Scientist: The target is a MerR family transcriptional regulator from Staphylococcus: MKKYSIQEVSEMKHISKSKLRYYEKHGLLMNIERNANNQRVYSETDIEIISLIQCLSLLNMPLKKIKYYVEQLNENKAQISDVLEAHLKVLKAEKDIIEMRIDVIEERLHRAKKTI

The starting nanobody, numbered sequentially along its chain, is: EVQLVESGGGLVQPGGSLTLSCAASGFKFFFGNMAWYRQAPGKKRELVAGINFLGSTIYMDSVKGRFTISRDNAKNSVYLQMNSLRAEDTAVYYCARVPSVSLRGGYVWHWGQGTLVTVSS

Backbone model:
């Protein structure tokens, strides 16, 4: 089974080596193997997990949630559709709150102009 | 062991259609990024279309609007719908598992054995 160096993974995924080390340090990437020269080597599974982390991060998911869902997905305890549906609900709730705040400001602005 | 098994190739007239299928096993398919490549006689193998694990797709310019890549995670399968086929589409088509879906191509982890598509009068 082929293993890849940190440089090869950095090129494949368009991700810095420092970001890869960051993912490992914070537990998003677990059990990264080392070769005889003590250099990190990545499996195909490790690289697919990196893709998942990149995707969830782009969706503005907090690091702790990313770690949790990566673990659940890798252990077949969740499906990606469940993860996306859950996060969609969060984003829709945030959108509704923002819209309500905009409406409040618009109404107060209208009343302030009318009082003058 | 990762296996990618293509099917659906054959002989078709210009302007015709074919659907290629790729059955995948030996990895967590829904994490997988998948692509179709093709190789015409005497030419280099080239990327045709790719689909990432979330369903986002890319296509080479010459097949845009004619070919559609899709995936079915319940069946662990990737499809290539090929419409408005031309003689220059004649090639062996390969299913591929890739670390990233990119128009410039890149690393390919696993290849299928290929399925021949012949577009001829």
């Amino acid at each position: 089974m082929k293993k890849y160096s940190i440089q090869e993974v950095s090129e494949m995924k368009h991700i810095s080596k420092s970001k890869l080390r960051y993912y490992e340090k914070h537990g998003l990437l677990m059990n990264i193997e080392r070769n005889a020269n003590n250099q990190r080597v990545y499996s195909e599974t490790d690289i697919e997990i990196i893709s998942l982390i990149q995707c969830l991060s782009l969706l503005n998911m907090p690091l702790k949630k990313i770690k949790y869902y990566v673990e659940q997905l890798n252990e077949n305890k969740a499906q990606i559709s469940d993860v996306l549906e859950a996060h969609l609900k969060v984003l829709k709730a945030e959108k509704d709150i923002i819209e309500m705040r905009i409406d409040v400001i618009e109404e107060r602005l209208h009343r302030a102009k009318k009082t003058i | 062991e990762v296996q990618l098994v293509e099917s659906g190739g054959g002989l078709v007239q210009p302007g015709g259609s074919l659907t290629l299928s790729c059955a995948a096993s030996g990895f967590k398919f829904f994490f997988g990024n998948m692509a179709w490549y093709r190789q015409a006689p005497g030419k280099k193998r080239e990327l045709v279309a790719g689909i990432n694990f979330l369903g986002s797709t890319i296509y080479m310019d010459s097949v845009k609007g004619r070919f559609t890549i899709s995936r079915d995670n319940a069946k662990n399968s990737v499809y290539l719908q090929m419409n408005s086929l031309r003689a220059e589409d004649t090639a062996v088509y390969y299913c591929a598992r890739v670390p990233s879906v990119s128009l410039r191509g890149g690393y390919v982890w696993h290849w299928g054995q290929g399925t021949l598509v012949t577009v001829s009068s």

Colleague: All structures and binding changes here are computed by a model, not measured.

Scientist: Round one mutates the binder's CDR3, W to H at position 109. Is predicted binding stronger or weaker?

Colleague: Much weaker. W109 hydrogen-bonds to target Y4 and lies against Y4, E44, I47 and E48. The smaller histidine probably cannot cover that surface, though the variant has no reliable pose to inspect.

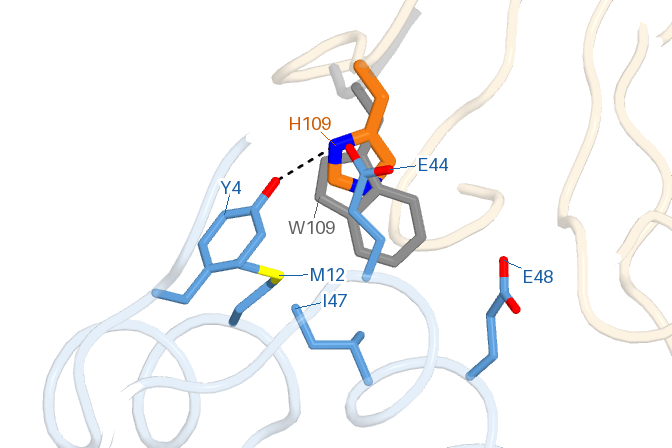
W to H at position 109 near target Y4, E44, I47 and E48, with the old side chain gray, the new orange and target residues blue. Only one of the repeated predictions is pictured each time, with dashes for its possible hydrogen bonds; the text counts only contacts that most of the models share.

Scientist: Does W to Y at position 109 tend to improve or spoil modelled binding?

Colleague: It spoils it badly, and the binder cannot be placed with confidence. Tyrosine is aromatic and can donate a hydrogen bond, so tryptophan's particular size and shape seem to matter.

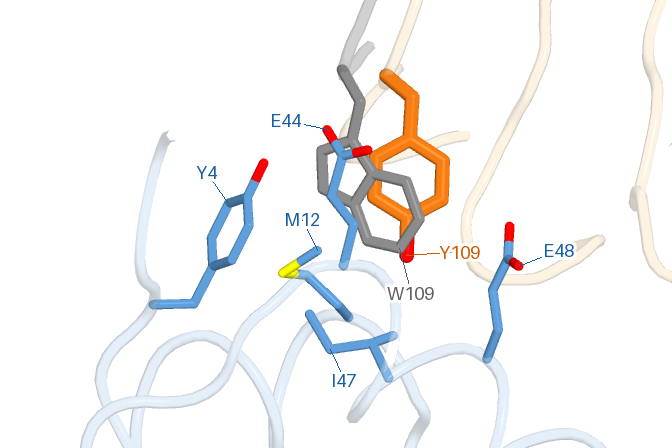
W to Y at position 109, beside target Y4, E44, I47 and E48.

Scientist: True or false: with S to T at position 100, predicted binding is less tight than the parent sequence's.

Colleague: False; it is roughly equal. Both side chains carry a hydroxyl, and both hydrogen-bond to target K13 and the backbone of M12. The extra methyl brings no evident benefit, so S100 stays.

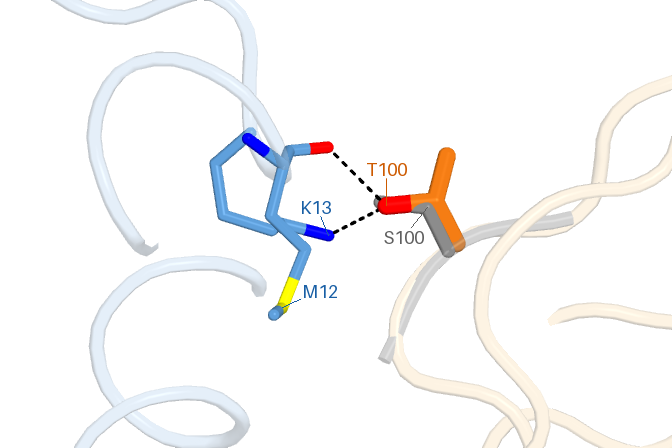
S to T at position 100, with target M12 and K13.

Scientist: Take P to I at position 99 with W to N at position 109. Stronger or weaker?

Colleague: Far weaker in the prediction, with no dependable pose. In the parent sequence, P99 touches target M12 and its backbone bonds to K13. Losing the tryptophan could explain the drop, so the isoleucine cannot be judged separately.

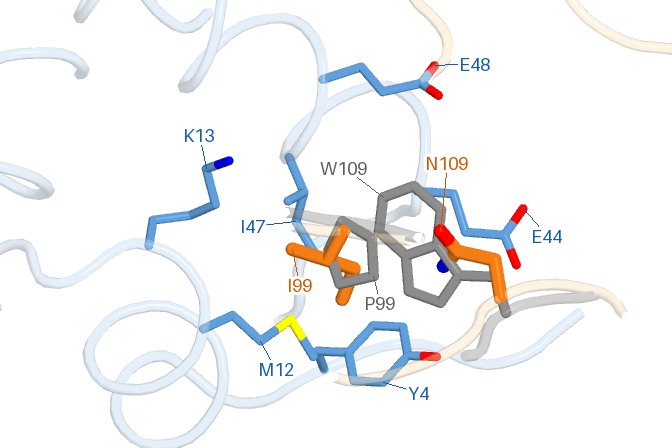
P to I at position 99 and W to N at position 109, overlaid on the parent's pose near target Y4, M12, K13 and E44.

Scientist: Do N to D at position 52 and Y to E at position 107 together improve or spoil binding?

Colleague: They improve predicted binding, and this becomes the parent sequence. Binder Y107 rested against target M12, whereas E107 forms a salt bridge with K2 and both touches and hydrogen-bonds to Y4. Binder S100 loses its bond to M12. The charge pairing may help, but the CDR2 mutation could also contribute, although neither N52 nor D52 contacts the target steadily.

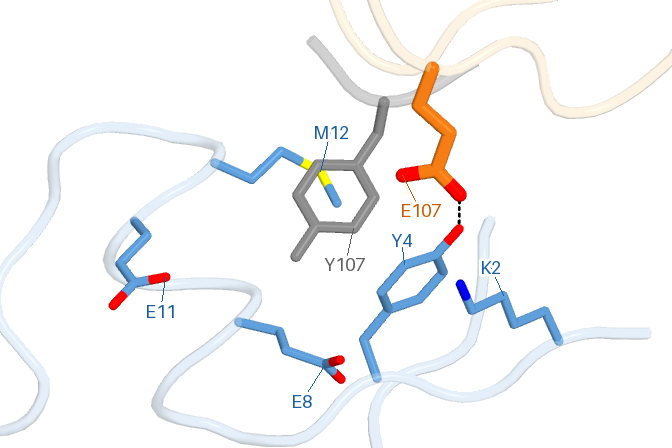
Y to E at position 107, among target K2, Y4 and M12.

Scientist: True or false: R to Y at position 97 loosens computed binding.

Colleague: True, and by a lot. R97, in CDR3, forms salt bridges with target E44 and E48, a helical turn apart. Neutral tyrosine cannot balance those charges, which may be why no convincing pose emerges.

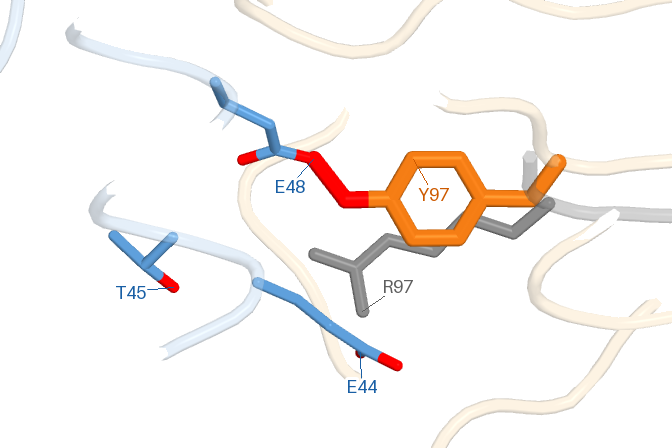
R to Y at position 97, facing target E44, T45 and E48.

Scientist: On this parent sequence, is W to Y at position 109 predicted to be stronger or weaker?

Colleague: Much weaker again, with its placement uncertain. Binder E107 also bonds to target Y4, but apparently cannot make up for the tryptophan's packing against the helix.

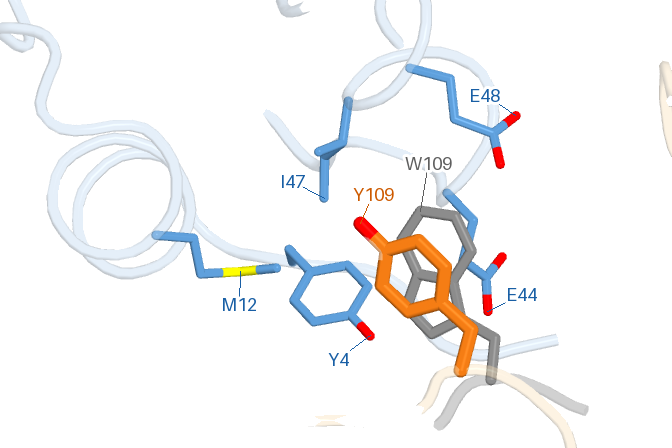
W to Y at position 109, near target Y4, E44, I47 and E48.

Scientist: Does F to L at position 53 help or hurt modelled binding?

Colleague: It seems to do neither, so F53 stays. This CDR2 ring lies against target S51 and L52. Leucine keeps both contacts and adds C55, while binder H110 loses its hydrogen bond to target E44. A hydrophobic side chain may be enough here, with or without a ring.

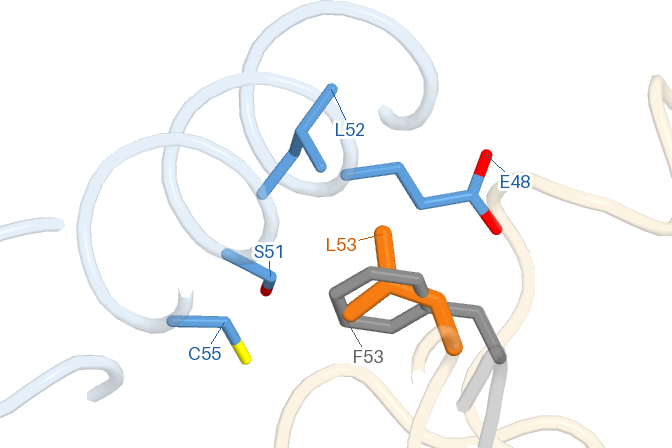
F to L at position 53, against target S51, L52 and C55.

Scientist: True or false: R to Y at position 97 plus S to L at position 100 binds less tightly.

Colleague: True, predicted binding is far weaker, and the pose is unresolved. The binder gives up the charge that pairs with target E44 and E48, and the serine that bonds to K13. The arginine mutation was very damaging alone, so leucine's share is unclear.

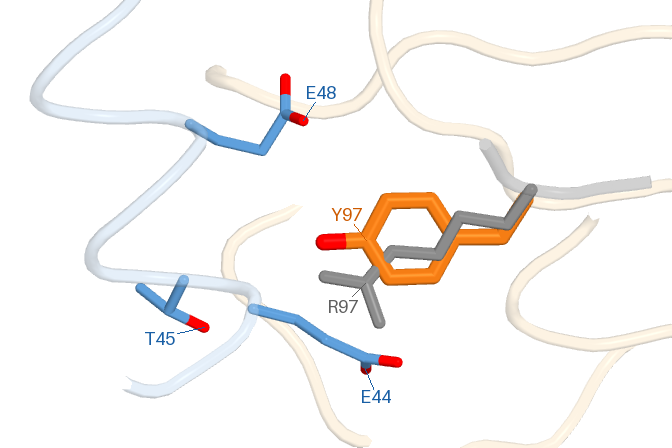
R to Y at position 97, beside target E44, T45 and E48.

Scientist: This round pairs F to V at position 30 with E to Q at position 107. Stronger or weaker?

Colleague: Stronger, as modelled, and both enter the parent sequence. In CDR1, V30 keeps the phenylalanine's contact with target L73 and adds I80. Q107 retains the hydrogen bond to target Y4 but loses the packing there and the K2 salt bridge, while binder P99 loses its backbone bond to K13. That salt bridge thus looks dispensable, though neither mutation can be credited alone.

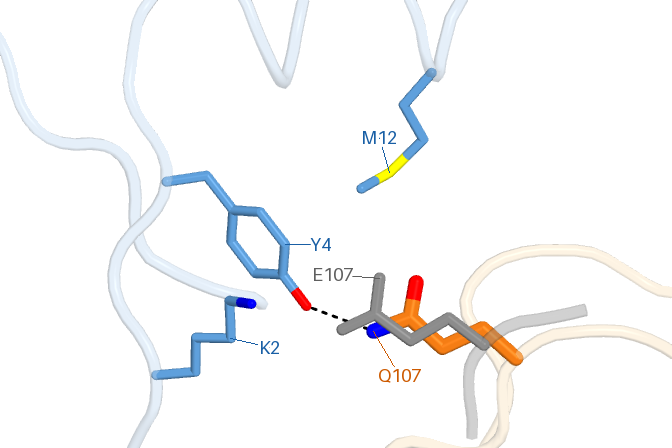
E to Q at position 107, with target K2, Y4 and M12.

Scientist: Do L to Y at position 54 and P to A at position 99 improve or spoil predicted binding?

Colleague: They spoil it. Binder L54 touches target C55, and Y54 reaches I80 and L84 as well. P99 only grazed target M12 and K13, and A99 has no lasting contact. The contacts don't explain the loss; perhaps proline's rigidity helps shape CDR3.

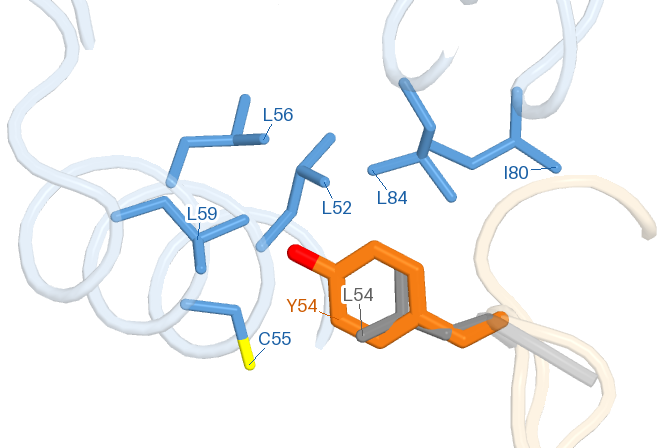
L to Y at position 54, near target C55, I80 and L84.

Scientist: True or false: K to H at position 28 with W to Y at position 109 weakens computed binding.

Colleague: True, severely, leaving no trustworthy pose. In the parent sequence, CDR1's K28 bonds to the backbone of target N74, while W109 bonds to Y4 and covers E44, I47 and E48. Earlier rounds suggest the tryptophan mutation alone could account for this.

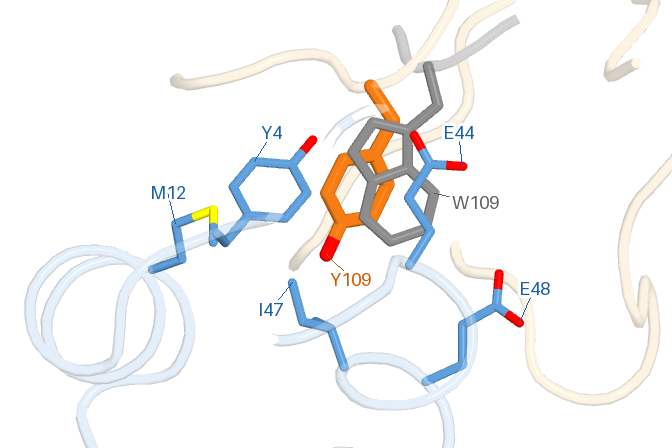
W to Y at position 109, among target Y4, E44, I47 and E48.

Scientist: And K to Y at position 28 with W to H at position 109: stronger or weaker?

Colleague: Far weaker, by prediction. The same bonds to target N74 and Y4 are at stake, but the pose is too uncertain to show what binder Y28 does.

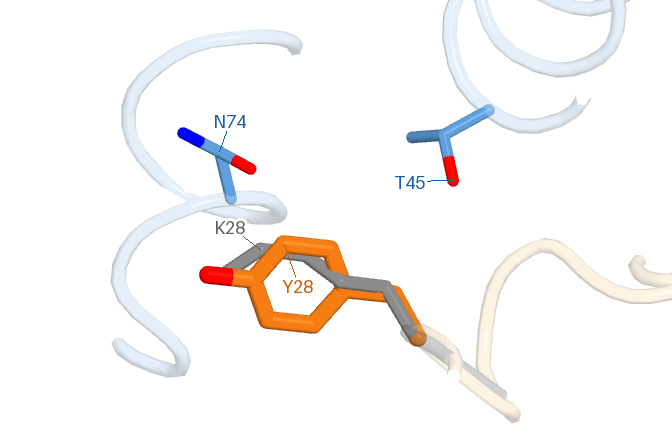
K to Y at position 28, overlaid on the parent's pose near target T45 and N74.

Scientist: Does W to H at position 109 alone improve or spoil this parent sequence?

Colleague: It greatly spoils modelled binding, again without a settled pose. Even with binder K28 intact, the small ring seems unable to replace tryptophan against target E44, I47 and E48.

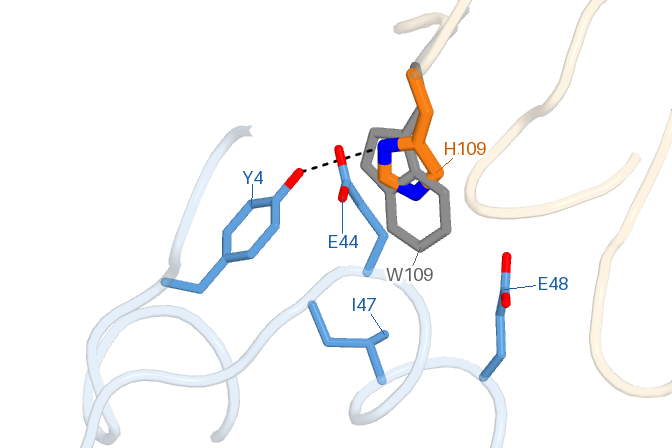
W to H at position 109, facing target Y4, E44, I47 and E48.

Scientist: True or false: K to T at position 28 with F to Y at position 31 lowers predicted affinity.

Colleague: True. Binder T28 loses the bond to target N74's backbone and merely brushes E48. Y31 keeps the phenylalanine's packing against target E48, I49, L52, L73 and N74, adding hydrogen bonds to N74 and the backbone of V70. Losing the lysine or burying a hydroxyl may cost more than those bonds return; this round cannot separate the two.

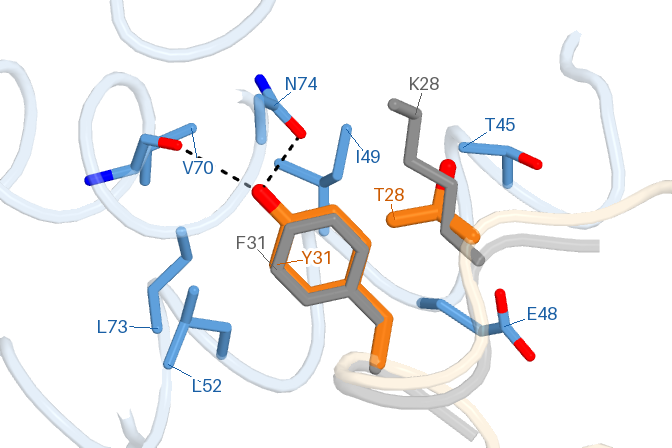
K to T at position 28 and F to Y at position 31, near target E48, L52, V70, L73 and N74.

Scientist: With G to A at position 32, is binding stronger or weaker?

Colleague: Stronger in the prediction, so the mutation is kept. This CDR1 residue only skims target E48 either way, but binder R97 gains a hydrogen bond to target T45. Alanine restricts the backbone more than glycine, so it may act indirectly by steadying the loop.

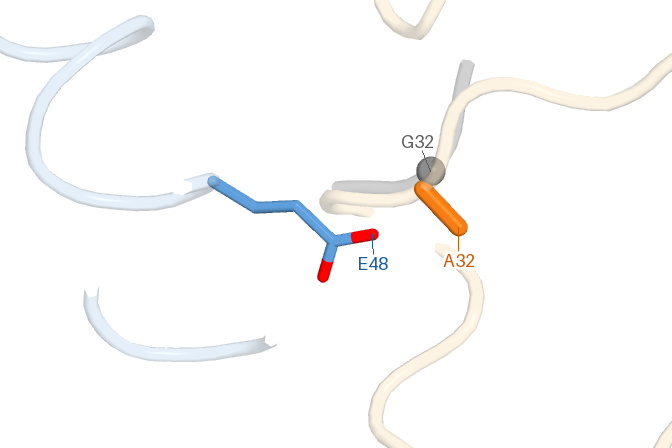
G to A at position 32, beside target E48.

Scientist: Which design ranks best overall?

Colleague: The one carrying V30, A32, D52 and Q107: EVQLVESGGGLVQPGGSLTLSCAASGFKFVFANMAWYRQAPGKKRELVAGIDFLGSTIYMDSVKGRFTISRDNAKNSVYLQMNSLRAEDTAVYYCARVPSVSLRGGQVWHWGQGTLVTVSS

Its predicted binding is far better than the starting design's, with moderate confidence in the modelled interface.

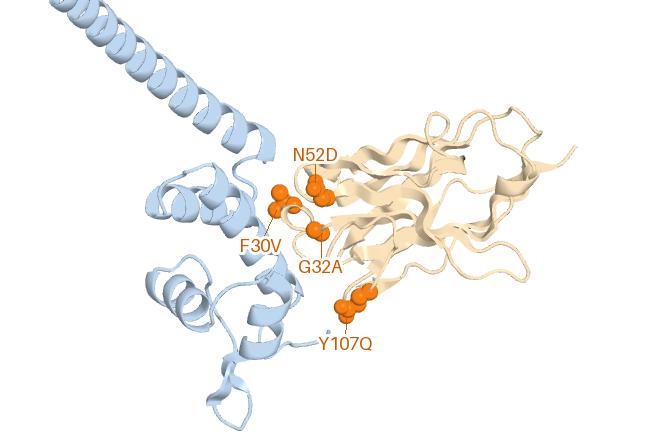
The whole final complex, with the target pale blue, the binder pale orange and side chains that differ from the start as orange spheres.

Scientist: What does this target want from a binder?

Colleague: The predictions favor a positive R97 against target E44 and E48, beside the broad ring of W109 spanning that helix and Y4, with H110 also bonding to E44. They favor hydrophobic side chains at binder positions 30, 31 and 53 around target L52 and L73, with K28 reaching N74's backbone. Leucine is tolerated at 53, and position 107 can bond to Y4 without a charge. At 32, alanine is preferred to glycine.

Above all, they argue against tyrosine at 97 and smaller side chains at 109. They also caution against counting on extra contacts: the paired mutations that brought in Y31 or Y54 added some, yet predicted binding fell.